# Editing a nanobody against an Anaerofustis glutaredoxin domain-containing protein

The target, a glutaredoxin domain-containing protein from Anaerofustis: MSFKMYGMNSCIDCINAKKLLKEKNINYELIEITEDTTSMKEFLKLRDNLNEFVKVRQRSTIGVPFFVFDDGKMTFDVDEAIEHYKK

The starting nanobody, numbered sequentially along its chain: QVQLQESGGGLVQAGDSLRLSCTTSGSVSSLFVTGWFRQAPGEEREFGASILTNDVTFYADSVKGRFTISRDNAKNTVYLQMNSLKAEDTAVYYCAAVTPSTARREGKFQYWGQGTQVTVSS

Predicted starting complex, target first:
Amino acid sequence: MSFKMYGMNSCIDCINAKKLLKEKNINYELIEITEDTTSMKEFLKLRDNLNEFVKVRQRSTIGVPFFVFDDGKMTFDVDEAIEHYKK
Amino acid sequence: QVQLQESGGGLVQAGDSLRLSCTTSGSVSSLFVTGWFRQAPGEEREFGASILTNDVTFYADSVKGRFTISRDNAKNTVYLQMNSLKAEDTAVYYCAAVTPSTARREGKFQYWGQGTQVTVSS
């Protein structure tokens, strides 16, 4: 089971999620969406098109942290991501 | 109902390339994730690669950099391009797919092909 975490260095929820994942020895791919245009575009493909982001788009919030698994599981909640990882 | 059919397996030598195809039929518009798994004799089936409908991709560490998953929506086909093949890549390769609701709820692939053999000789 593998996943990507979309996040930003300036986001406190992202910082806390990274800390928790490290404490639990969980391997993942971090996508820092502000580091380059490729990373930002990959995130925007999700944010602009998925039903999970309807409220994010309506409220004009960024929508990070966001977790996407190799089987298509998606969540904004790091605890849900950890539970899915352990399956 | 979704049906998956793999093709493109065979016998190759180490260092060779091979492209697998997974053609889907039936209710294909309902699919969210299509992926490739592999199983060597006596081993558990392991994840290789997957692609989501928005083209986000995933790779197992053992194949990252050597394998590329891609999709041709016009042909309802997902490809696995396998480069720099090694003896340890010898396995039956399975195509698998899942709908959004099952992926969201369970994280389990629903549909599986019958598999195609890839054999890499030294």

All structures and rankings here are computed predictions, not measurements.

## F32W and F58R

The binder's F32, in CDR1, rested against target G72 and M74, while F58 in CDR2 lay across target F3, K4, V68, F69 and D70. With both edited, the design ranked lower than the start and could not be placed reliably on the target. Tryptophan adds bulk and arginine puts charge on a partly hydrophobic patch, so either could be responsible.

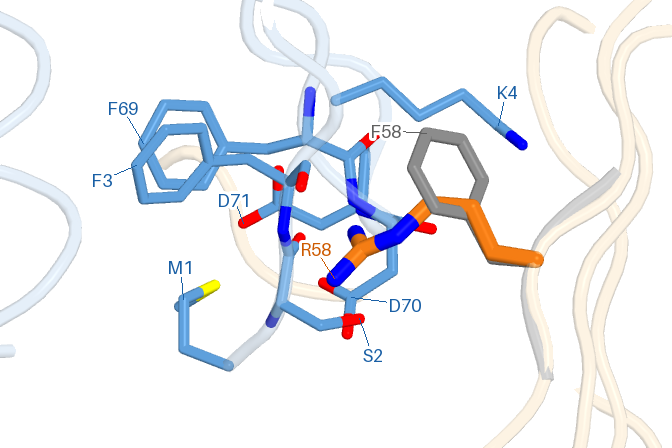
F58R overlaid on the earlier pose near target F3, K4, F69 and D70, with the old side chain gray, the new one orange and target residues blue. Dashes in these pictures mark polar contacts in a single prediction; the text counts only contacts that most of the models share.

## F109N

F109, in CDR3, leaned on the target's loop residue D71. Asparagine here was predicted to bind worse, with no dependable pose. A small amide probably cannot replace the ring's broad surface.

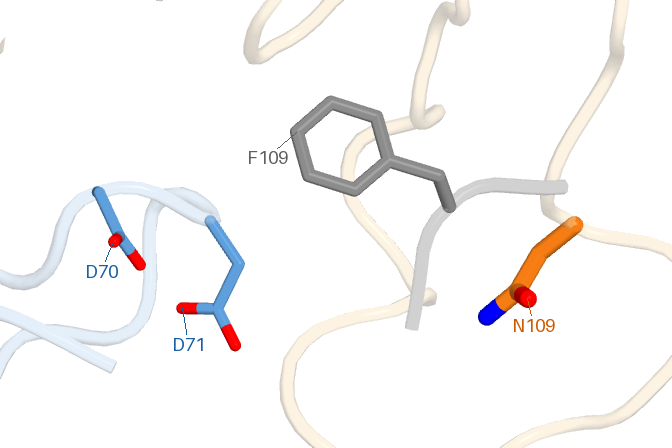
F109N overlaid on the earlier pose beside target D70 and D71.

## F58S and E106Y

Serine replaced the F58 ring, and tyrosine replaced E106, a CDR3 residue that only grazed target H84. The pair ranked worse and left the binding mode uncertain. Losing the ring seems the likelier cause, though the edits were not separated.

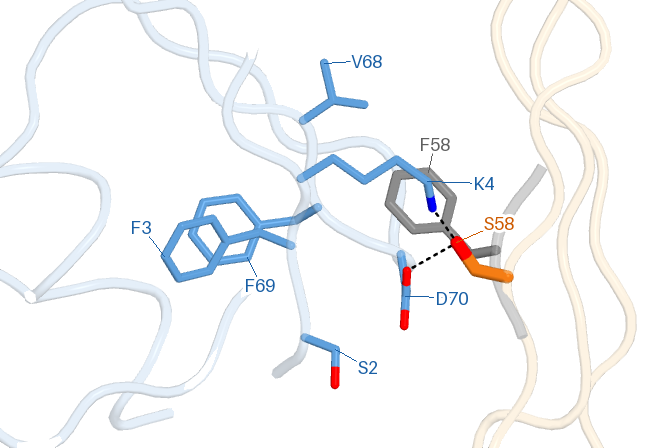
F58S with target F3, K4, V68, F69 and D70.

## F58L

This edit alone changed the side chain covering the target's strands around F3 and F69. It was expected to hurt, and no convincing complex emerged. Leucine is still hydrophobic, which suggests that the patch also needs phenylalanine's size or flat shape.

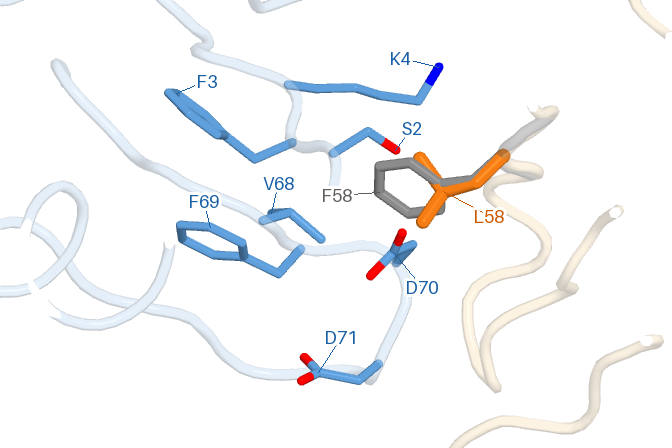
F58L overlaid on the earlier pose near target F3, V68 and F69.

## F32S and F58D

The binder rings facing target M74 and F69 both became small polar residues. This design ranked lower, its placement unresolved. It gave up hydrophobic surface at two sites, and the aspartate may also have been repelled by target D70.

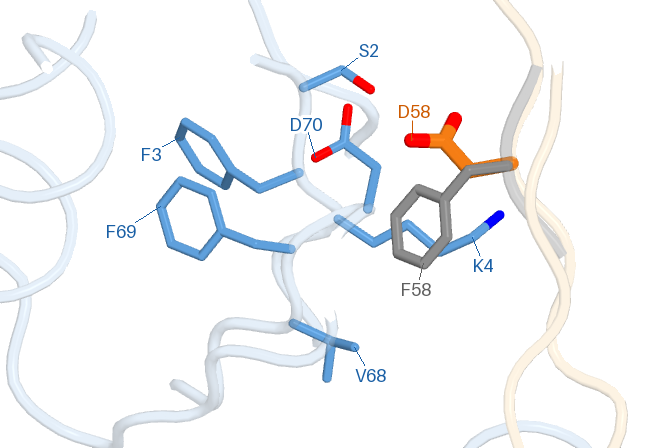
F58D overlaid on the earlier pose near target K4, F69 and D70.

## V56T and A103L

V56 in CDR2 touched target K4, and A103 in CDR3 sat against target G72. Predicted binding worsened, and the pose became unreliable. Threonine makes a nonpolar contact more polar, while leucine may be too large to sit so near the target's backbone.

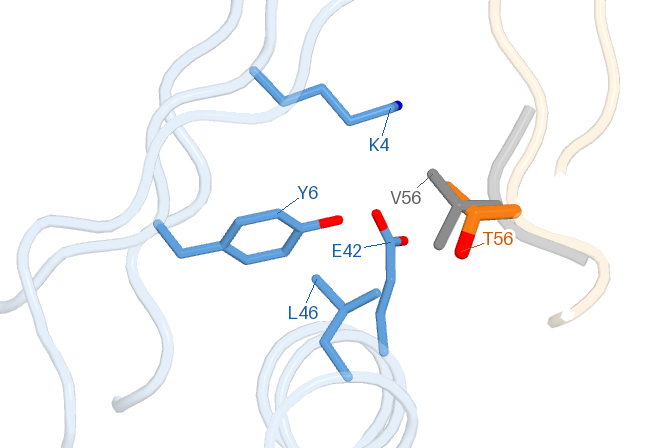
V56T overlaid on the earlier pose among target K4, Y6, E42 and L46.

## S50D and E106D

S50 in CDR2 hydrogen-bonded to the backbone of target D70, and E106 brushed target H84. The double aspartate design ranked worse, without a trustworthy pose. Swapping a hydroxyl for a negative charge beside the acidic D70–D71 loop is a plausible cause.

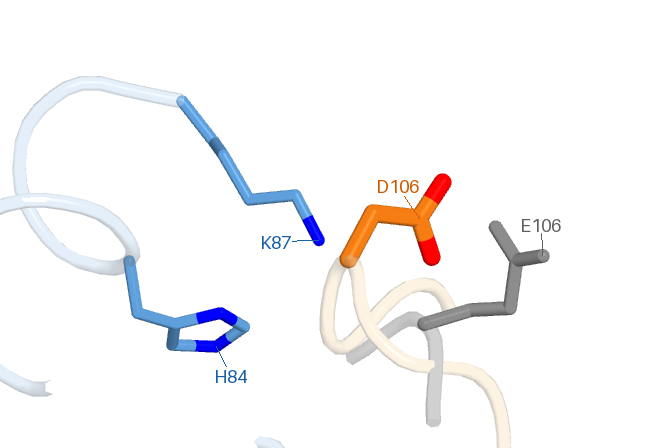
E106D overlaid on the earlier pose near target H84 and K87.

## N54Q and F58E

N54 in CDR2 contacted target L46, and its edit came with an acid in place of the F58 ring. Together they were expected to hurt, and the model settled on no clear arrangement. Glutamate likely suits the patch beside target D70 poorly, obscuring any effect of glutamine.

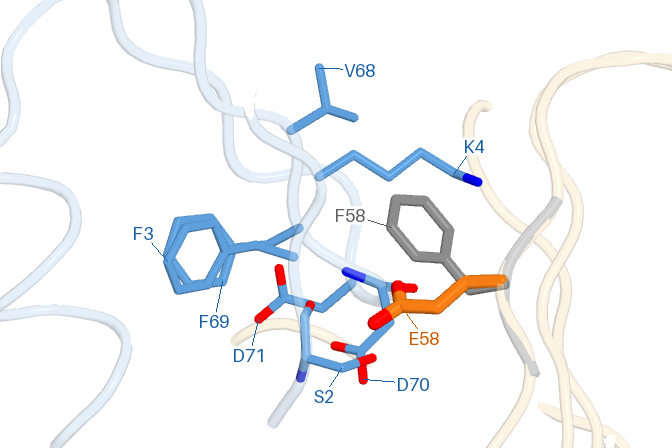
F58E overlaid on the earlier pose near target F3, F69, D70 and D71.

## T34V and V56I

T34 in CDR1 had no consistent contact with the target, while V56 met target K4. This design ranked higher and became the current lead.

I56 kept K4 and also reached the target's helix at L46. Its extra carbon may fill the space between strand and helix, though T34V could have contributed indirectly. The gain came despite losses in CDR3: A103 left target G72, and R104 lost its salt bridge to target E52 and its backbone hydrogen bond to target K73.

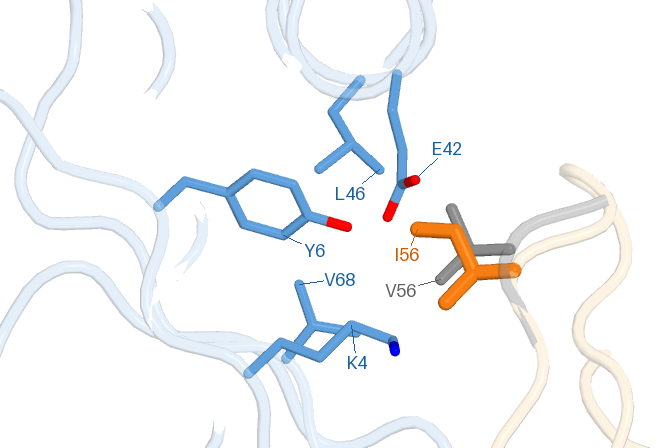
V56I with target K4, Y6, E42, L46 and V68.

## T57S and V98I

T57 in CDR2 made a backbone hydrogen bond to target K4, and V98 in CDR3 skimmed target D71. Although both edits were conservative, the design ranked far below the current lead and had no reliable pose. Serine can make the same backbone bond, so the contacts do not explain the drop.

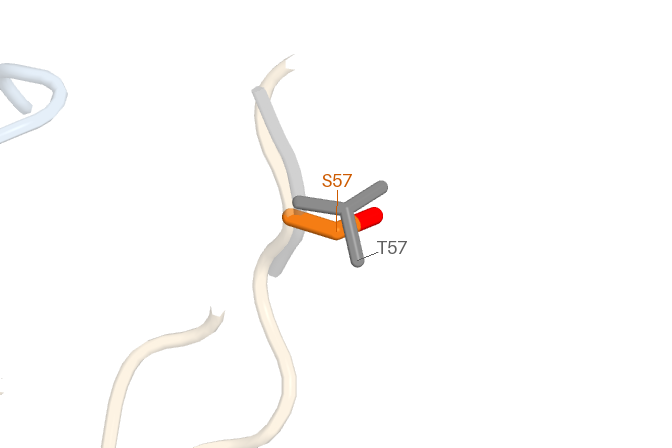
T57S, with no target residue close enough to be drawn.

## F58L and R105G

Leucine again replaced the ring on the target's strands, now alongside an edit to R105, which lightly touched target K73 and K87 from CDR3. Binding was predicted to be much worse, and the complex was poorly defined. F58L had already ranked lower alone, and glycine may additionally have loosened CDR3.

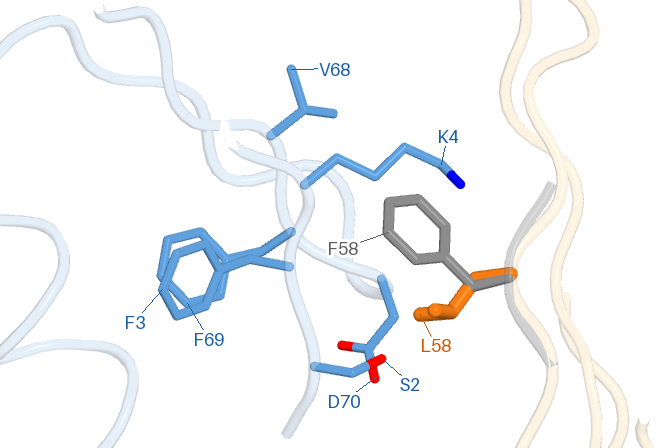
F58L overlaid on the earlier pose beside target F3, K4 and F69.

## F58G and F109Y

One edit removed the side chain covering target F69, and the other added a hydroxyl to the ring against target D71. The design ranked far worse, with no credible placement. An emptied position 58 could account for that, so tyrosine's own effect remains unknown.

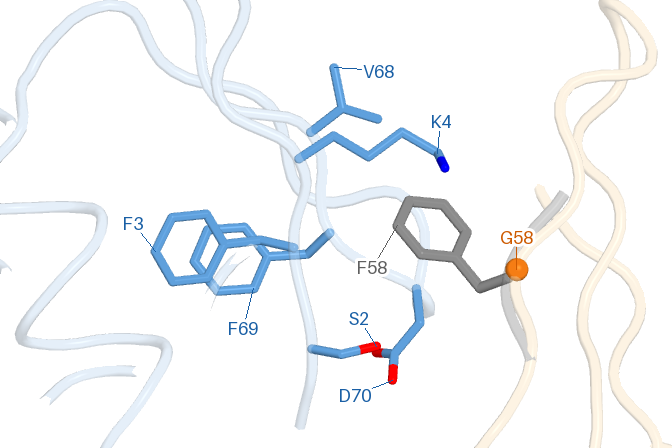
F58G overlaid on the earlier pose near target F3, V68 and F69.

## F109H

Here only the ring against target D71 changed. Histidine was expected to hurt badly and left the pose in doubt. Together with F109N, this suggests that the position needs a large nonpolar side chain, even beside an acid.

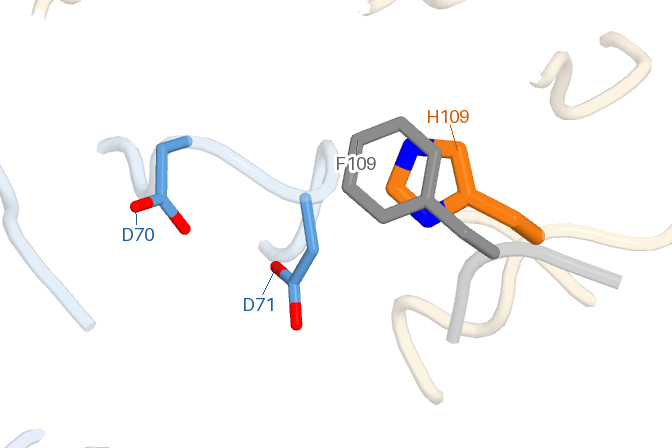
F109H beside target D70 and D71.

## N54F

In the current lead, N54 made only glancing contact with target K45, L46 and M74. Phenylalanine ranked far higher, and this design took over as the lead.

F54 settled against target K45, N49 and L50, at the end of a helix. The ring probably buries the leucine and the lysine's hydrocarbon stem in a way asparagine could not.

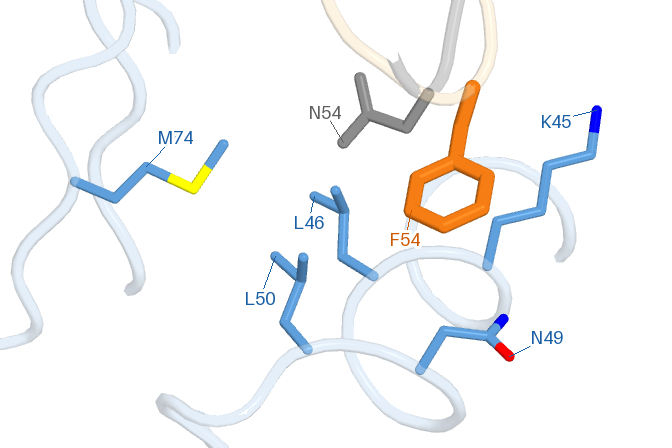
N54F with target K45, L46, N49, L50 and M74.

## V98R and G107N

Both CDR3 residues were marginal contacts, V98 with target D71 and G107 with target D71 and K73. The pair ranked below the current lead and was not kept.

Yet R98 hydrogen-bonded to the backbone of target D71, N107 reached target H84, and the binder's V33 gained contact with D71. These additions do not explain the result, although burying polar groups or replacing a flexible glycine may have carried a cost.

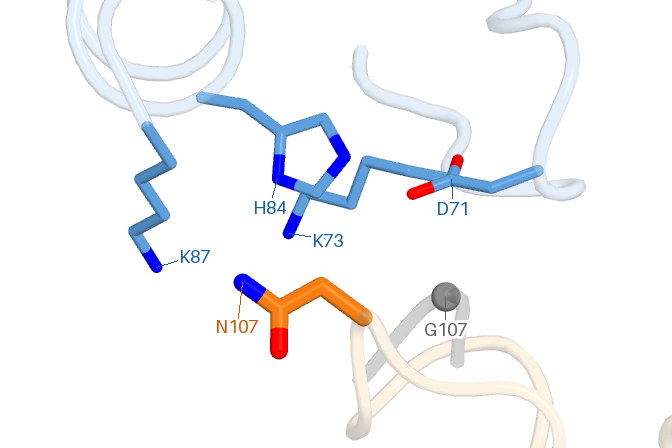
G107N with target D71, K73, H84 and K87.

## P100L and T102S

Neither P100 nor T102, both in CDR3, held a lasting contact with the target. The edited design was predicted to bind better, and both edits were kept.

The new residues made no stable contacts either, but A103 returned to target G72 and R105 formed a backbone hydrogen bond to target K73. The pair may have let the loop settle differently, though neither edit can be credited alone.

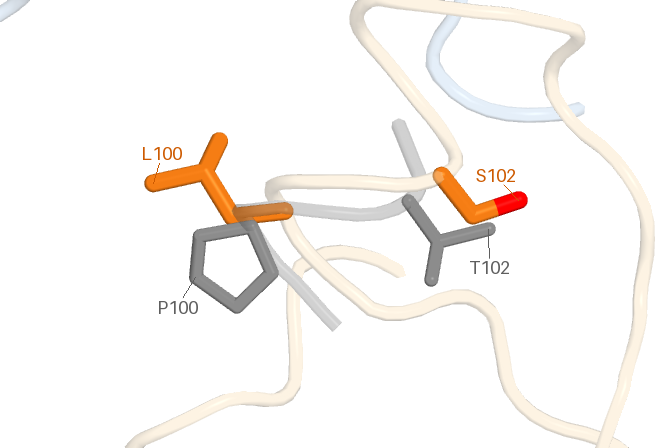
P100L and T102S, with no target residue close enough to be drawn.

## What this target wants

The best design carried T34V, N54F, V56I, P100L and T102S. It ranked far above the start, with a confidently predicted interface.

Its sequence: QVQLQESGGGLVQAGDSLRLSCTTSGSVSSLFVVGWFRQAPGEEREFGASILTFDITFYADSVKGRFTISRDNAKNTVYLQMNSLKAEDTAVYYCAAVTLSSARREGKFQYWGQGTQVTVSS

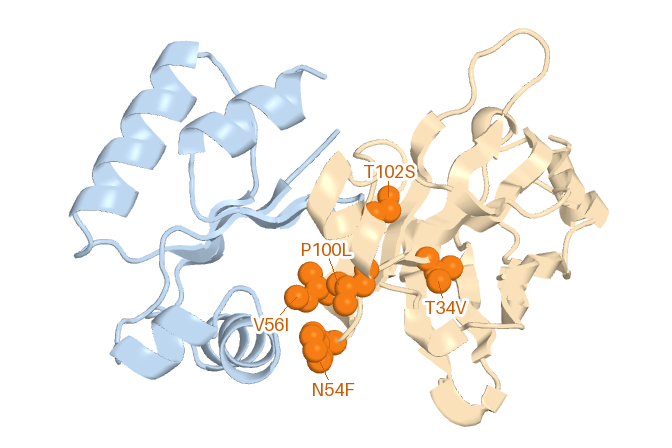
The final complex, with the target pale blue, the binder pale orange and side chains that differ from the start as orange spheres.

The predictions favor a hydrophobic CDR2 spanning the target's strands and neighboring helix. That means phenylalanine at binder position 58 over target F3, K4, V68, F69 and D70, and another at 54 against target K45, N49 and L50. Isoleucine at 56 fits between target K4, E42 and L46, though it was only tested with T34V.

Around target D70–M74, they favor keeping F109 against D71. The binder's F32, F47, L52 and small A103 supply further nonpolar contact there, with less evidence for each individually. Polar anchors complete the modelled interface: S50 bonds to the backbone of target D70, the backbones of T57 and R105 bond to target K4 and K73, and R104 forms a salt bridge with target E52.

The predictions argue against replacing F58, even with leucine, against smaller polar residues at 109 and, more tentatively, against acids facing the D70–D71 loop. Added contacts did not guarantee a higher rank, while edits to CDR3 residues away from the target's surface could still help.